# An antibody Fv against a Hyphomicrobiales helix-turn-helix protein

The binder covers a surface of a Hyphomicrobiales helix-turn-helix protein where an alanine- and leucine-rich helix lies beside a short strand and a proline-rich loop. This surface offers nonpolar side chains, exposed backbone groups and a few charges.

Target sequence: MAGVNVVLGAQLKAARALAGWSQGDLAERSGVGRSTIRNFEAGQSTPQLANLQTLQRTLEAAGVEFTNGDAPGVRYLGPPRDTTA

Starting Fv: VH: QVQLQESGPGLVKPSETLSLTCTVSGYSMKRIGFWGWIRQPPGKGLEWIGSITTGGSTEYNPSLKTRVTISVDTSKNQFSLKLSSVTAADTAVYYCARIGVQFSLEFRQLFEWFFIWGQGTMVTVSS VL: QSALTQPPSASGSPGQSVTISCTGTSSDVSVYKYVSWYQQHPGKAPKLMIYEVTKRPSGVPDRFSGSKSGNTASLTVSGLQAEDEADYYCSSTLSGGVTVFGGGTKLTVL

Predicted complex (target, then binder):
């Protein structure tokens, strides 16, 4: 999805585990419904774009980065990449 | 800026326990983090000792596993290494490090890299 | 004996390119997924140069690049400078979360 790197429920589940959060913790911190999170992680539905963006932003604030290079993944505490200043 | 500093005795007698502490500044260890110990015997290569998460979950080098304990003390912003029953082969520079991780869905596994290192402390095992 | 094998030495003249290889010797294919590279000057702590095969941390010159093909990761140093003379180590993670280092390569600038 454009502008969102979290495209699989498995990514969200891995990111929550790295942050040390339950589904309930993520729901409380993000404001996204617990059933929305559960259904996405179970592969039953894809949340609306605004909810995906909110979930991603919430986990990014905890230090998680969603990756989608040659395969979807999750990074925690990658060093800053060299960028043009 | 996150900085790591090793501390502990530079000389340890054979059969005793080597004990080192890494003090972390610029980052609260109450936050989730991944931390490691690496050593380097004089004139030799790098050897991973083990890793620990803030929550206390550990992984150890299989060749050292029976003698190694890594622990974390978030109240002191420190993590530590204990290596029991040391011999001259344990003489090395010991480094602590902060670890970055990538979780691969393909391999269902974390991959680690050491992006901040302490300056290292030499430990000599001698009678 | 390491799951990652490096040549013990490499050399080049200033301005040239040098490539250091890191070849997996294990049937554990996870060791080839993500490789990192470290530079170590004498008496100094190692410094991360490359992570996740190709990614360069902030502050590392772009003349350092990483790649892989099959079971071999490579660190390429282009525009070789005297300060690049150091030991270089590759590293990866085996199944079970066991991190390994290659034996190291001494890079000499001629």
């Amino acid at each position: 999805m454009a502008g969102v790197n979290v495209v699989l429920g498995a990514q969200l589940k891995a990111a929550r585990a790295l942050a040390g959060w339950s589904q309930g913790d993520l729901a409380e911190r993000s404001g996204v419904g617990r059933s929305t999170i559960r259904n996405f992680e179970a592969g039953q539905s894809t949340p609306q774009l605004a909810n995906l963006q909110t979930l991603q932003r919430t986990l990014e604030a905890a230090g998680v980065e969603f990756t989608n290079g040659d395969a979807p993944g999750v990074r925690y505490l990658g060093p800053p990449r060299d960028t043009t200043a | 800026q996150v900085q790591l500093q090793e501390s502990g005795p530079g000389l340890v007698k054979p059969s005793e326990t080597l004990s080192l502490t890494c003090t972390v500044s610029g980052y609260s260890m109450k936050r989730i983090g991944f931390w490691g110990w690496i050593r380097q015997p004089p004139g030799k290569g790098l050897e991973w000792i083990g890793s620990i998460t803030t929550g206390g979950s550990t992984e150890y080098n299989p060749s050292l596993k029976t003698r190694v304990t890594i622990s974390v003390d978030t109240s002191k912003n420190q993590f530590s290494l204990k290596l029991s029953s040391v011999t001259a082969a344990d003489t090395a520079v010991y480094y602590c490090a902060r670890i970055g991780v990538q979780f691969s869905l393909e391999f269902r596994q974390l991959f680690e890299w050491f992006f901040i290192w302490g300056q290292g402390t030499m430990v000599t095992v001698s009678s | 004996q390491s799951a990652l094998t490096q040549p013990p030495s490499a050399s080049g003249s200033p301005g040239q390119s040098v490539t250091i290889s890191c070849t997996g010797t294990s049937s554990d294919v996870s060791v080839y997924k993500y490789v990192s590279w470290y530079q170590q000057h004498p008496g100094k702590a190692p410094k991360l140069m490359i992570y996740e095969v190709t990614k360069r941390p902030s502050g590392v010159p772009d003349r350092f690049s990483g790649s892989k093909s099959g079971n071999t990761a490579s660190l390429t140093v282009s525009g070789l400078q005297a300060e690049d003379e150091a030991d270089y180590y590759c590293s990866s993670t085996l199944s079970g979360g066991v991190t390994v280092f290659g034996g190291g390569t001494k890079l000499t600038v001629l």

All structures and binding effects described here come from computation, and none is measured. Residues are numbered sequentially along each chain. Each variant is compared with its parent, the best design up to that point.

## The CDR-H3 tip and the CDR-H1 flank

Heavy-chain Phe103→Thr has a negative predicted effect and is dropped. In the parent, this CDR-H3 residue rests against target Ala14 and forms a backbone hydrogen bond with target Val74. The variant cannot be placed reliably on the target. Threonine retains the same backbone groups, so the loss of the ring is a likely cause.

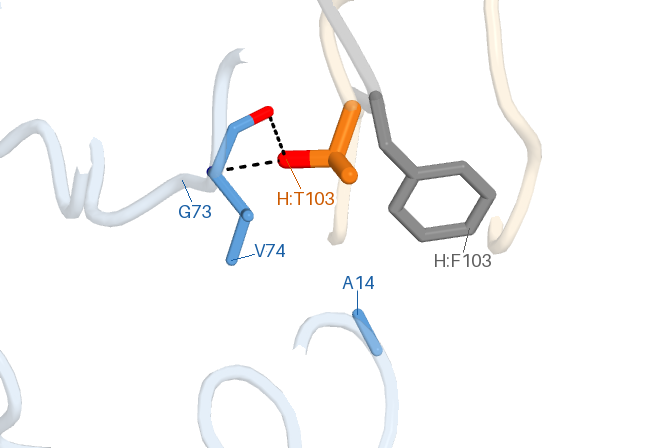
Heavy-chain Phe103→Thr, with the old side chain in gray, the new one in orange, and target Ala14, Gly73 and Val74 in blue. Only one of the repeated predictions is pictured each time, with dashes for its possible hydrogen bonds; only those that persist from model to model count as bonds in the text.

Heavy-chain Arg31→Asn/Ile32→Lys is expected to be a stronger binder and becomes the parent. In CDR-H1, Asn31 meets target Pro79, whereas arginine has no stable partner. Lys32 keeps isoleucine's contacts with target Tyr76, trades Ala19 for Leu18, and hydrogen-bonds to the Ala17 backbone. Its amine may suit the exposed carbonyls at the helix end. The pose also shifts: heavy-chain Arg98 gains a bond to the target Leu77 backbone, while heavy-chain Gln102 leaves target Arg75. Neither swap can be credited alone.

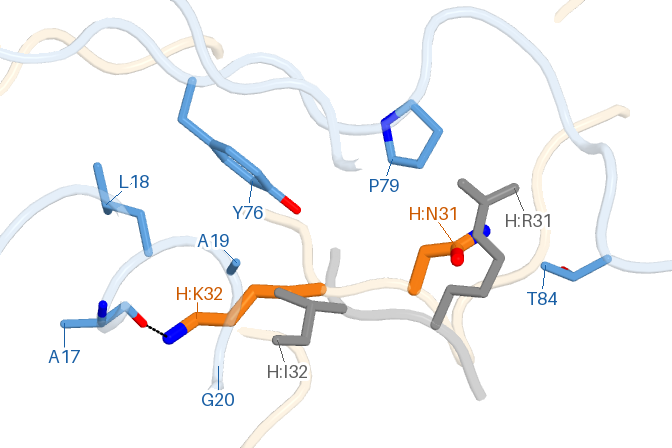
Heavy-chain Arg31→Asn/Ile32→Lys near target Ala17, Leu18, Ala19, Tyr76 and Pro79.

For heavy-chain Lys32→Arg/Arg98→Phe, the predicted effect is negative, and the parent stays. The original side chains bond to the backbone of target Ala17 and Leu77, respectively, and the variant has no dependable binding geometry. Phenylalanine cannot donate the bond made by Arg98 at the base of CDR-H3, which may explain the loss, although the swaps are not separated.

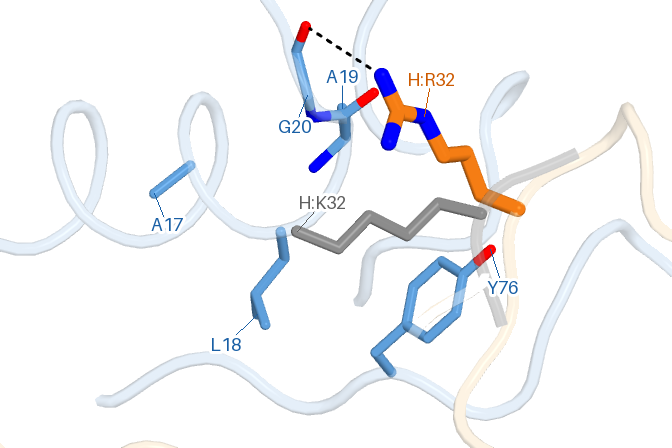
Heavy-chain Lys32→Arg beside target Ala17 to Gly20 and Tyr76.

## Along the target helix

Heavy-chain Thr54→Val is expected to give a weaker binder and is not kept. This CDR-H2 threonine has no persistent target contact, while valine reaches target Leu18. Heavy-chain Gln102 regains target Arg75, but heavy-chain Lys32 loses its hold on target Ala17 and Tyr76. In this parent, those losses appear to outweigh the gains.

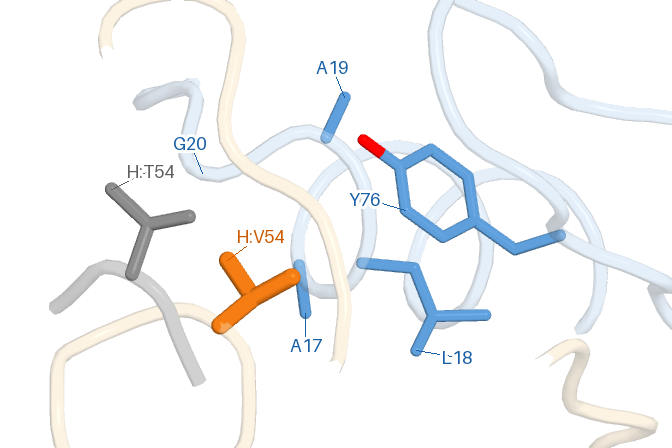
Heavy-chain Thr54→Val near target Ala17 to Gly20 and Tyr76, with the old binder laid onto the new pose.

The predicted effect of heavy-chain Ser28→Asp/Phe103→Asp is strongly negative, and the pair is discarded. Ser28 in CDR-H1 only grazes target Asp82 and Thr84, whereas Phe103 sits on target Ala14. The variant's placement is uncertain. Burying a carboxylate against the nonpolar helix is probably costly, though Asp28 could also repel target Asp82.

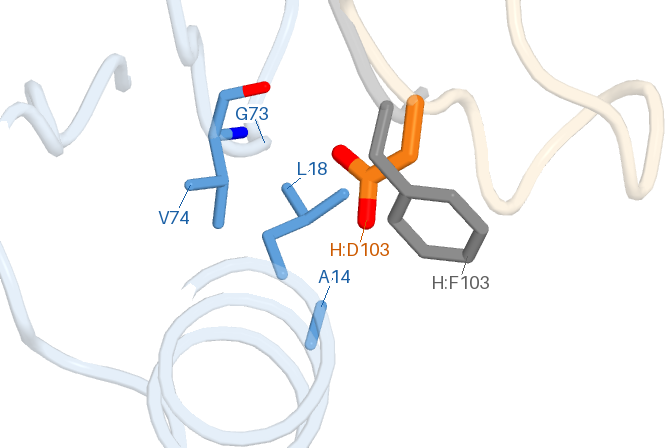
Heavy-chain Phe103→Asp, laid onto the parent's pose, with target Ala14, Leu18, Gly73 and Val74.

Heavy-chain Val101→Ile/Phe103→Leu is expected to be a much weaker binder and is set aside. In the parent, these residues pair with the backbone of target Tyr76 and Val74, and their side chains touch Tyr76 and Ala14. No trustworthy complex emerges for the variant. Both swaps preserve nonpolar character, which suggests that shape matters at one or both positions.

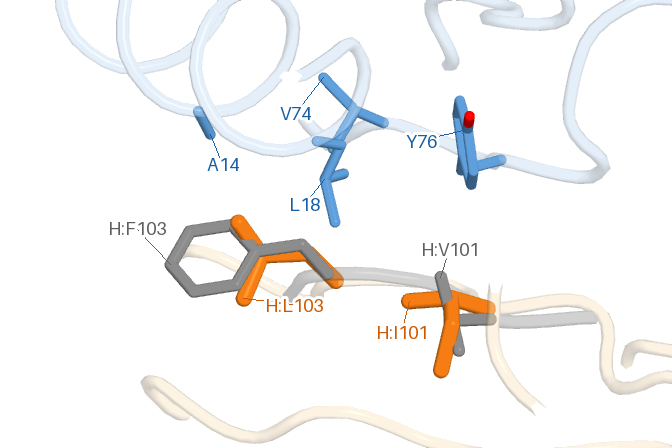
Heavy-chain Val101→Ile/Phe103→Leu with target Ala14, Leu18, Val74 and Tyr76.

With heavy-chain Leu105→Phe, the predicted effect is strongly negative, so leucine stays. This CDR-H3 residue fits against target Ala10 and Pro72 and bonds to the Pro72 backbone. The variant's contacts cannot be assigned, but a larger, rigid ring may not fit between helix and loop.

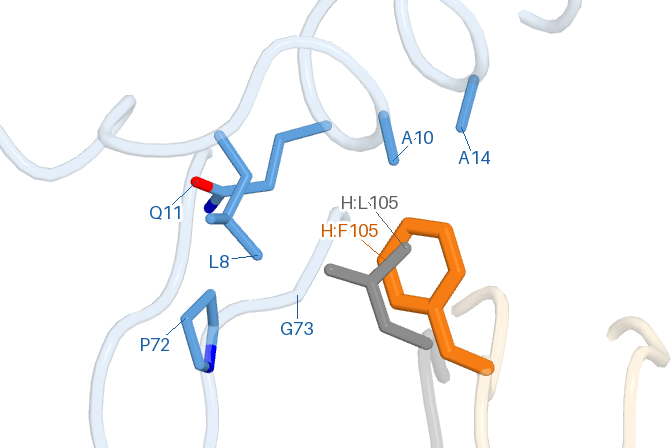
Heavy-chain Leu105→Phe among target Leu8, Ala10, Gln11, Ala14 and Pro72.

## The target strand and the interface rim

Heavy-chain Gly33→Ser has a positive predicted effect and is carried forward. Glycine in CDR-H1 only brushes target Tyr76, while serine hydrogen-bonds to the target Leu77 backbone. This small polar addition seems to outweigh the lost packing between heavy-chain Lys32 and target Tyr76.

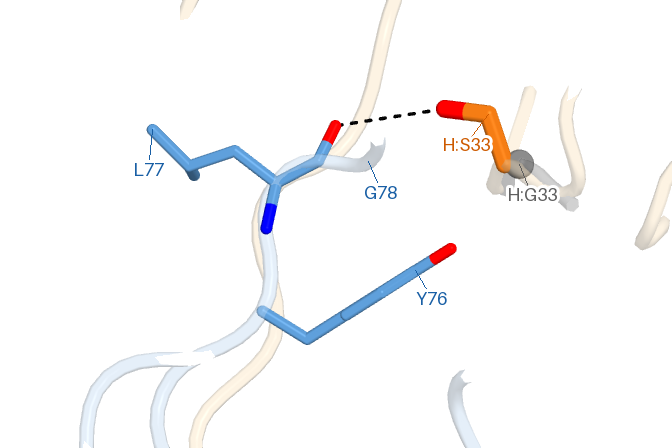
Heavy-chain Gly33→Ser beside target Tyr76, Leu77 and Gly78.

Heavy-chain Thr53→Leu/Arg108→Lys is expected to be a stronger binder and becomes the parent. Neither position, in CDR-H2 and CDR-H3 respectively, holds a target contact before or after. Elsewhere, light-chain Lys33 gains a salt bridge with target Asp70, and heavy-chain Lys32 loses its bond to target Ala17. These contacts do not clearly explain the gain.

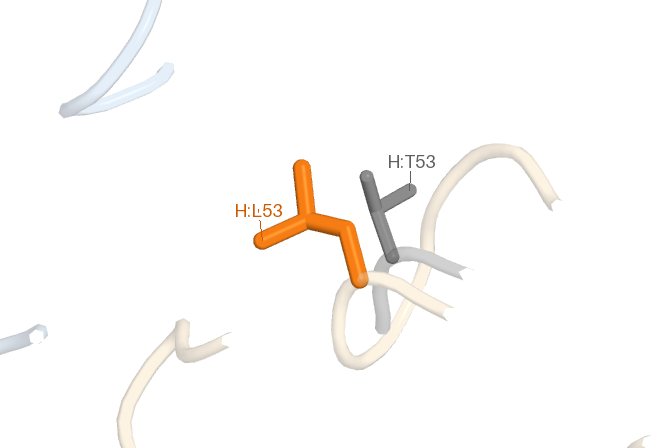
Heavy-chain Thr53→Leu, with no target residue close enough to draw.

Heavy-chain Gly100→Trp/light-chain Glu52→Tyr has a strongly negative predicted effect and is dropped. Gly100 in CDR-H3 lightly touches target Tyr76 and Leu77, and Glu52 in CDR-L2 forms a salt bridge with target Arg75. The variant finds no convincing orientation. Tryptophan may crowd the strand, and tyrosine removes a complementary charge, so either could be responsible.

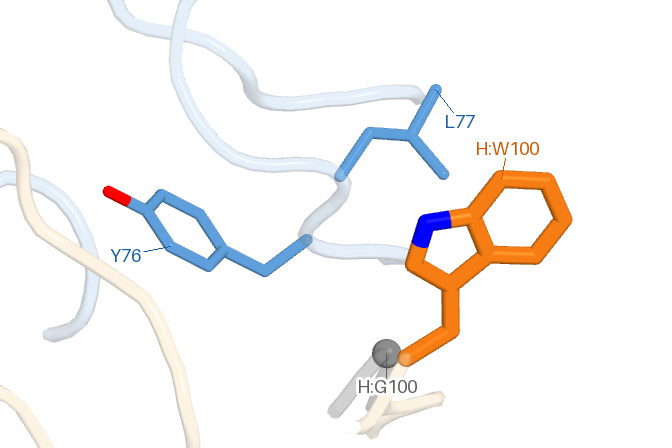
Heavy-chain Gly100→Trp next to target Tyr76 and Leu77.

On the current parent, heavy-chain Thr54→Val has a positive predicted effect and is kept. Neither side chain engages the target steadily, so the contacts offer no explanation. The same swap is unfavorable before heavy-chain Ser33, Leu53 and Lys108 are present, suggesting that its effect depends on the surrounding sequence.

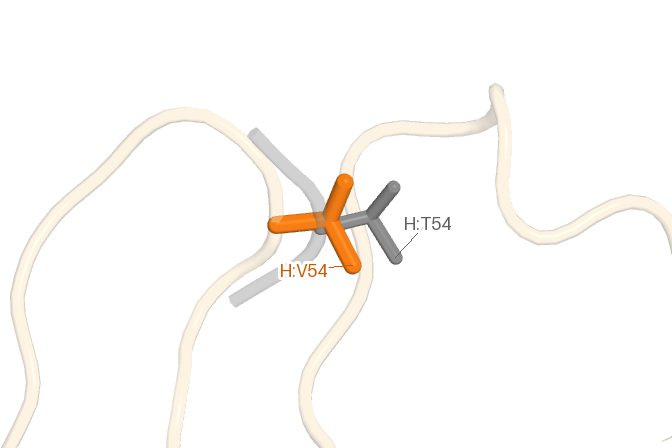
Heavy-chain Thr54→Val, with no target residue near enough to appear.

## The proline-rich target loop

Heavy-chain Phe115→Pro is expected to be a weaker binder, and the parent stands. The CDR-H3 ring lies against target Leu77, which proline scarcely reaches. Other contacts rearrange, including new bonds from heavy-chain Lys32 and Gln102 to the backbone of target Leu18 and Val74. They apparently do not make up for the lost nonpolar cover.

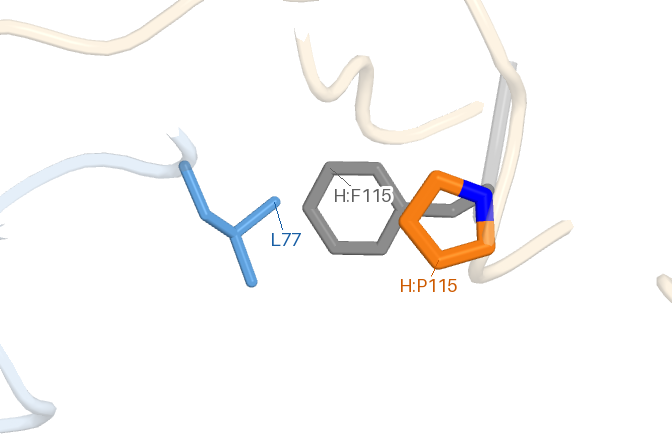
Heavy-chain Phe115→Pro beside target Leu77.

For heavy-chain Asn31→Tyr, the predicted effect is negative, so asparagine remains. Both side chains contact target Pro79, and the ring adds no new partner. Heavy-chain Lys32 gains contact with target Leu18 while heavy-chain Leu105 loses target Gln11, leaving the cause unclear.

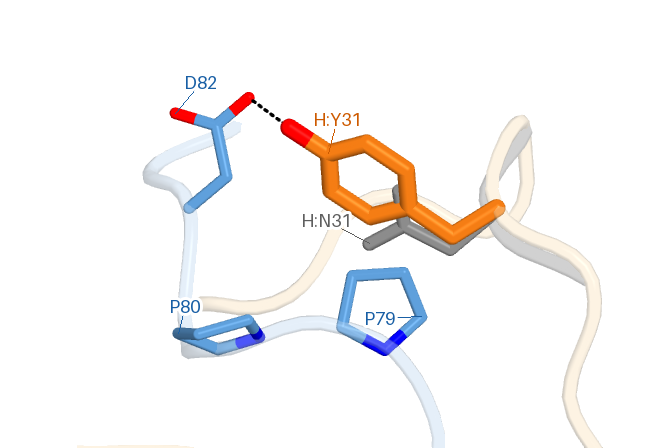
Heavy-chain Asn31→Tyr near target Pro79, Pro80 and Asp82.

## The strand face and the helix end

Heavy-chain Gly100→Tyr/Gln102→Pro is expected to be a much weaker binder and is discarded. In the parent, Gly100 skims target Tyr76 and Leu77, while Gln102 bonds to target Thr67 and leans on Arg75. The variant's binding mode is unresolved. Bulk at position 100 may again crowd the strand, and proline may distort the segment that pairs with it.

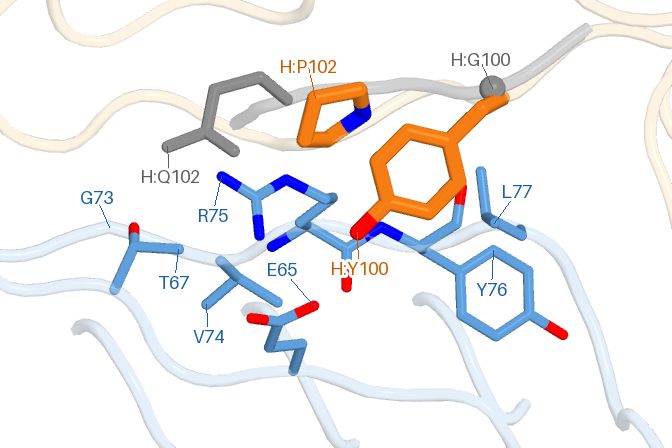
Heavy-chain Gly100→Tyr/Gln102→Pro, laid onto the parent's pose, with target Thr67 and Gly73 to Leu77.

Heavy-chain Lys32→Arg/Gln102→Phe has a positive predicted effect and is adopted. In this comparison, Lys32 bonds to target Ala17 and Tyr76 and touches Gly20. Arg32 keeps these contacts, adds a bond to the target Leu18 backbone and reaches Ala19. Phe102 gives up glutamine's bond to target Thr67 but spreads across Thr67, Ala71, Gly73, Val74 and Arg75. Heavy-chain Leu105 also gains a backbone bond with target Pro72, and light-chain Tyr34 meets target Ala71.

Arginine's broad donor group plausibly suits the helix end, and a flat ring the strand face, but their contributions are not isolated. The result does point to heavy-chain Arg98→Phe as the likelier liability in the earlier Arg32 variant.

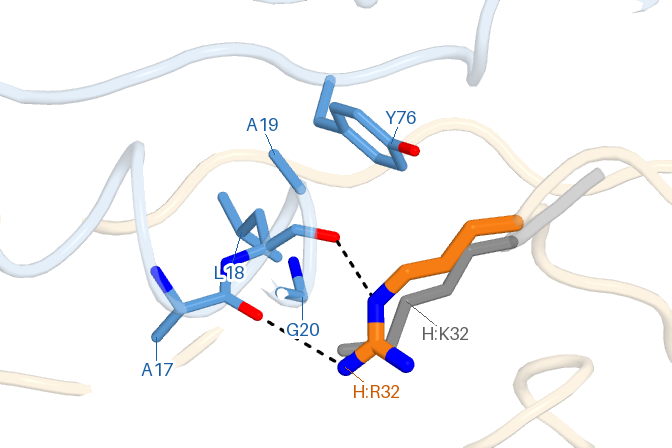
Heavy-chain Lys32→Arg with target Ala17, Leu18, Ala19, Gly20 and Tyr76.

## The whole interface

This last variant is the best design and is expected to be a much stronger binder than the start, with a confidently modelled interface. It carries heavy-chain Arg31→Asn/Ile32→Arg/Gly33→Ser/Thr53→Leu/Thr54→Val/Gln102→Phe/Arg108→Lys and an unchanged light chain.

Final Fv: VH: QVQLQESGPGLVKPSETLSLTCTVSGYSMKNRSFWGWIRQPPGKGLEWIGSILVGGSTEYNPSLKTRVTISVDTSKNQFSLKLSSVTAADTAVYYCARIGVFFSLEFKQLFEWFFIWGQGTMVTVSS VL: QSALTQPPSASGSPGQSVTISCTGTSSDVSVYKYVSWYQQHPGKAPKLMIYEVTKRPSGVPDRFSGSKSGNTASLTVSGLQAEDEADYYCSSTLSGGVTVFGGGTKLTVL

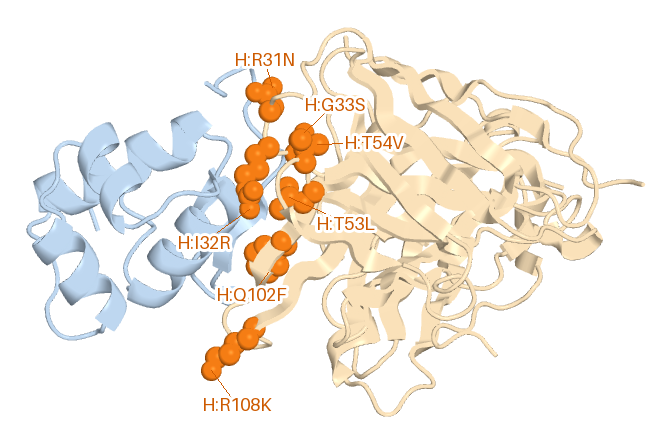
The final complex, with the target in pale blue, the binder in pale orange, and side chains that differ from the start as orange spheres.

The predictions favor a CDR-H3 that pairs with the backbone of target Tyr76, Val74 and Pro72 through heavy-chain Val101, Phe103 and Leu105, whose nonpolar shapes appear worth preserving. Around this core, they favor heavy-chain aromatic rings at 102 and 115, a long cationic donor at 32, and small polar residues at 31 and 33, although the evidence at 32 and 102 comes from paired swaps. They also support keeping heavy-chain Arg98 by the target Leu77 backbone and light-chain Glu52 opposite target Arg75.

The disfavored variants carry smaller or charged residues at heavy-chain 103, rings at 31, 100 or 105, or proline at 102 or 115, several of them alongside another swap. Peripheral positions such as heavy-chain 54 merit retesting as the parent changes, because their predicted effect can reverse.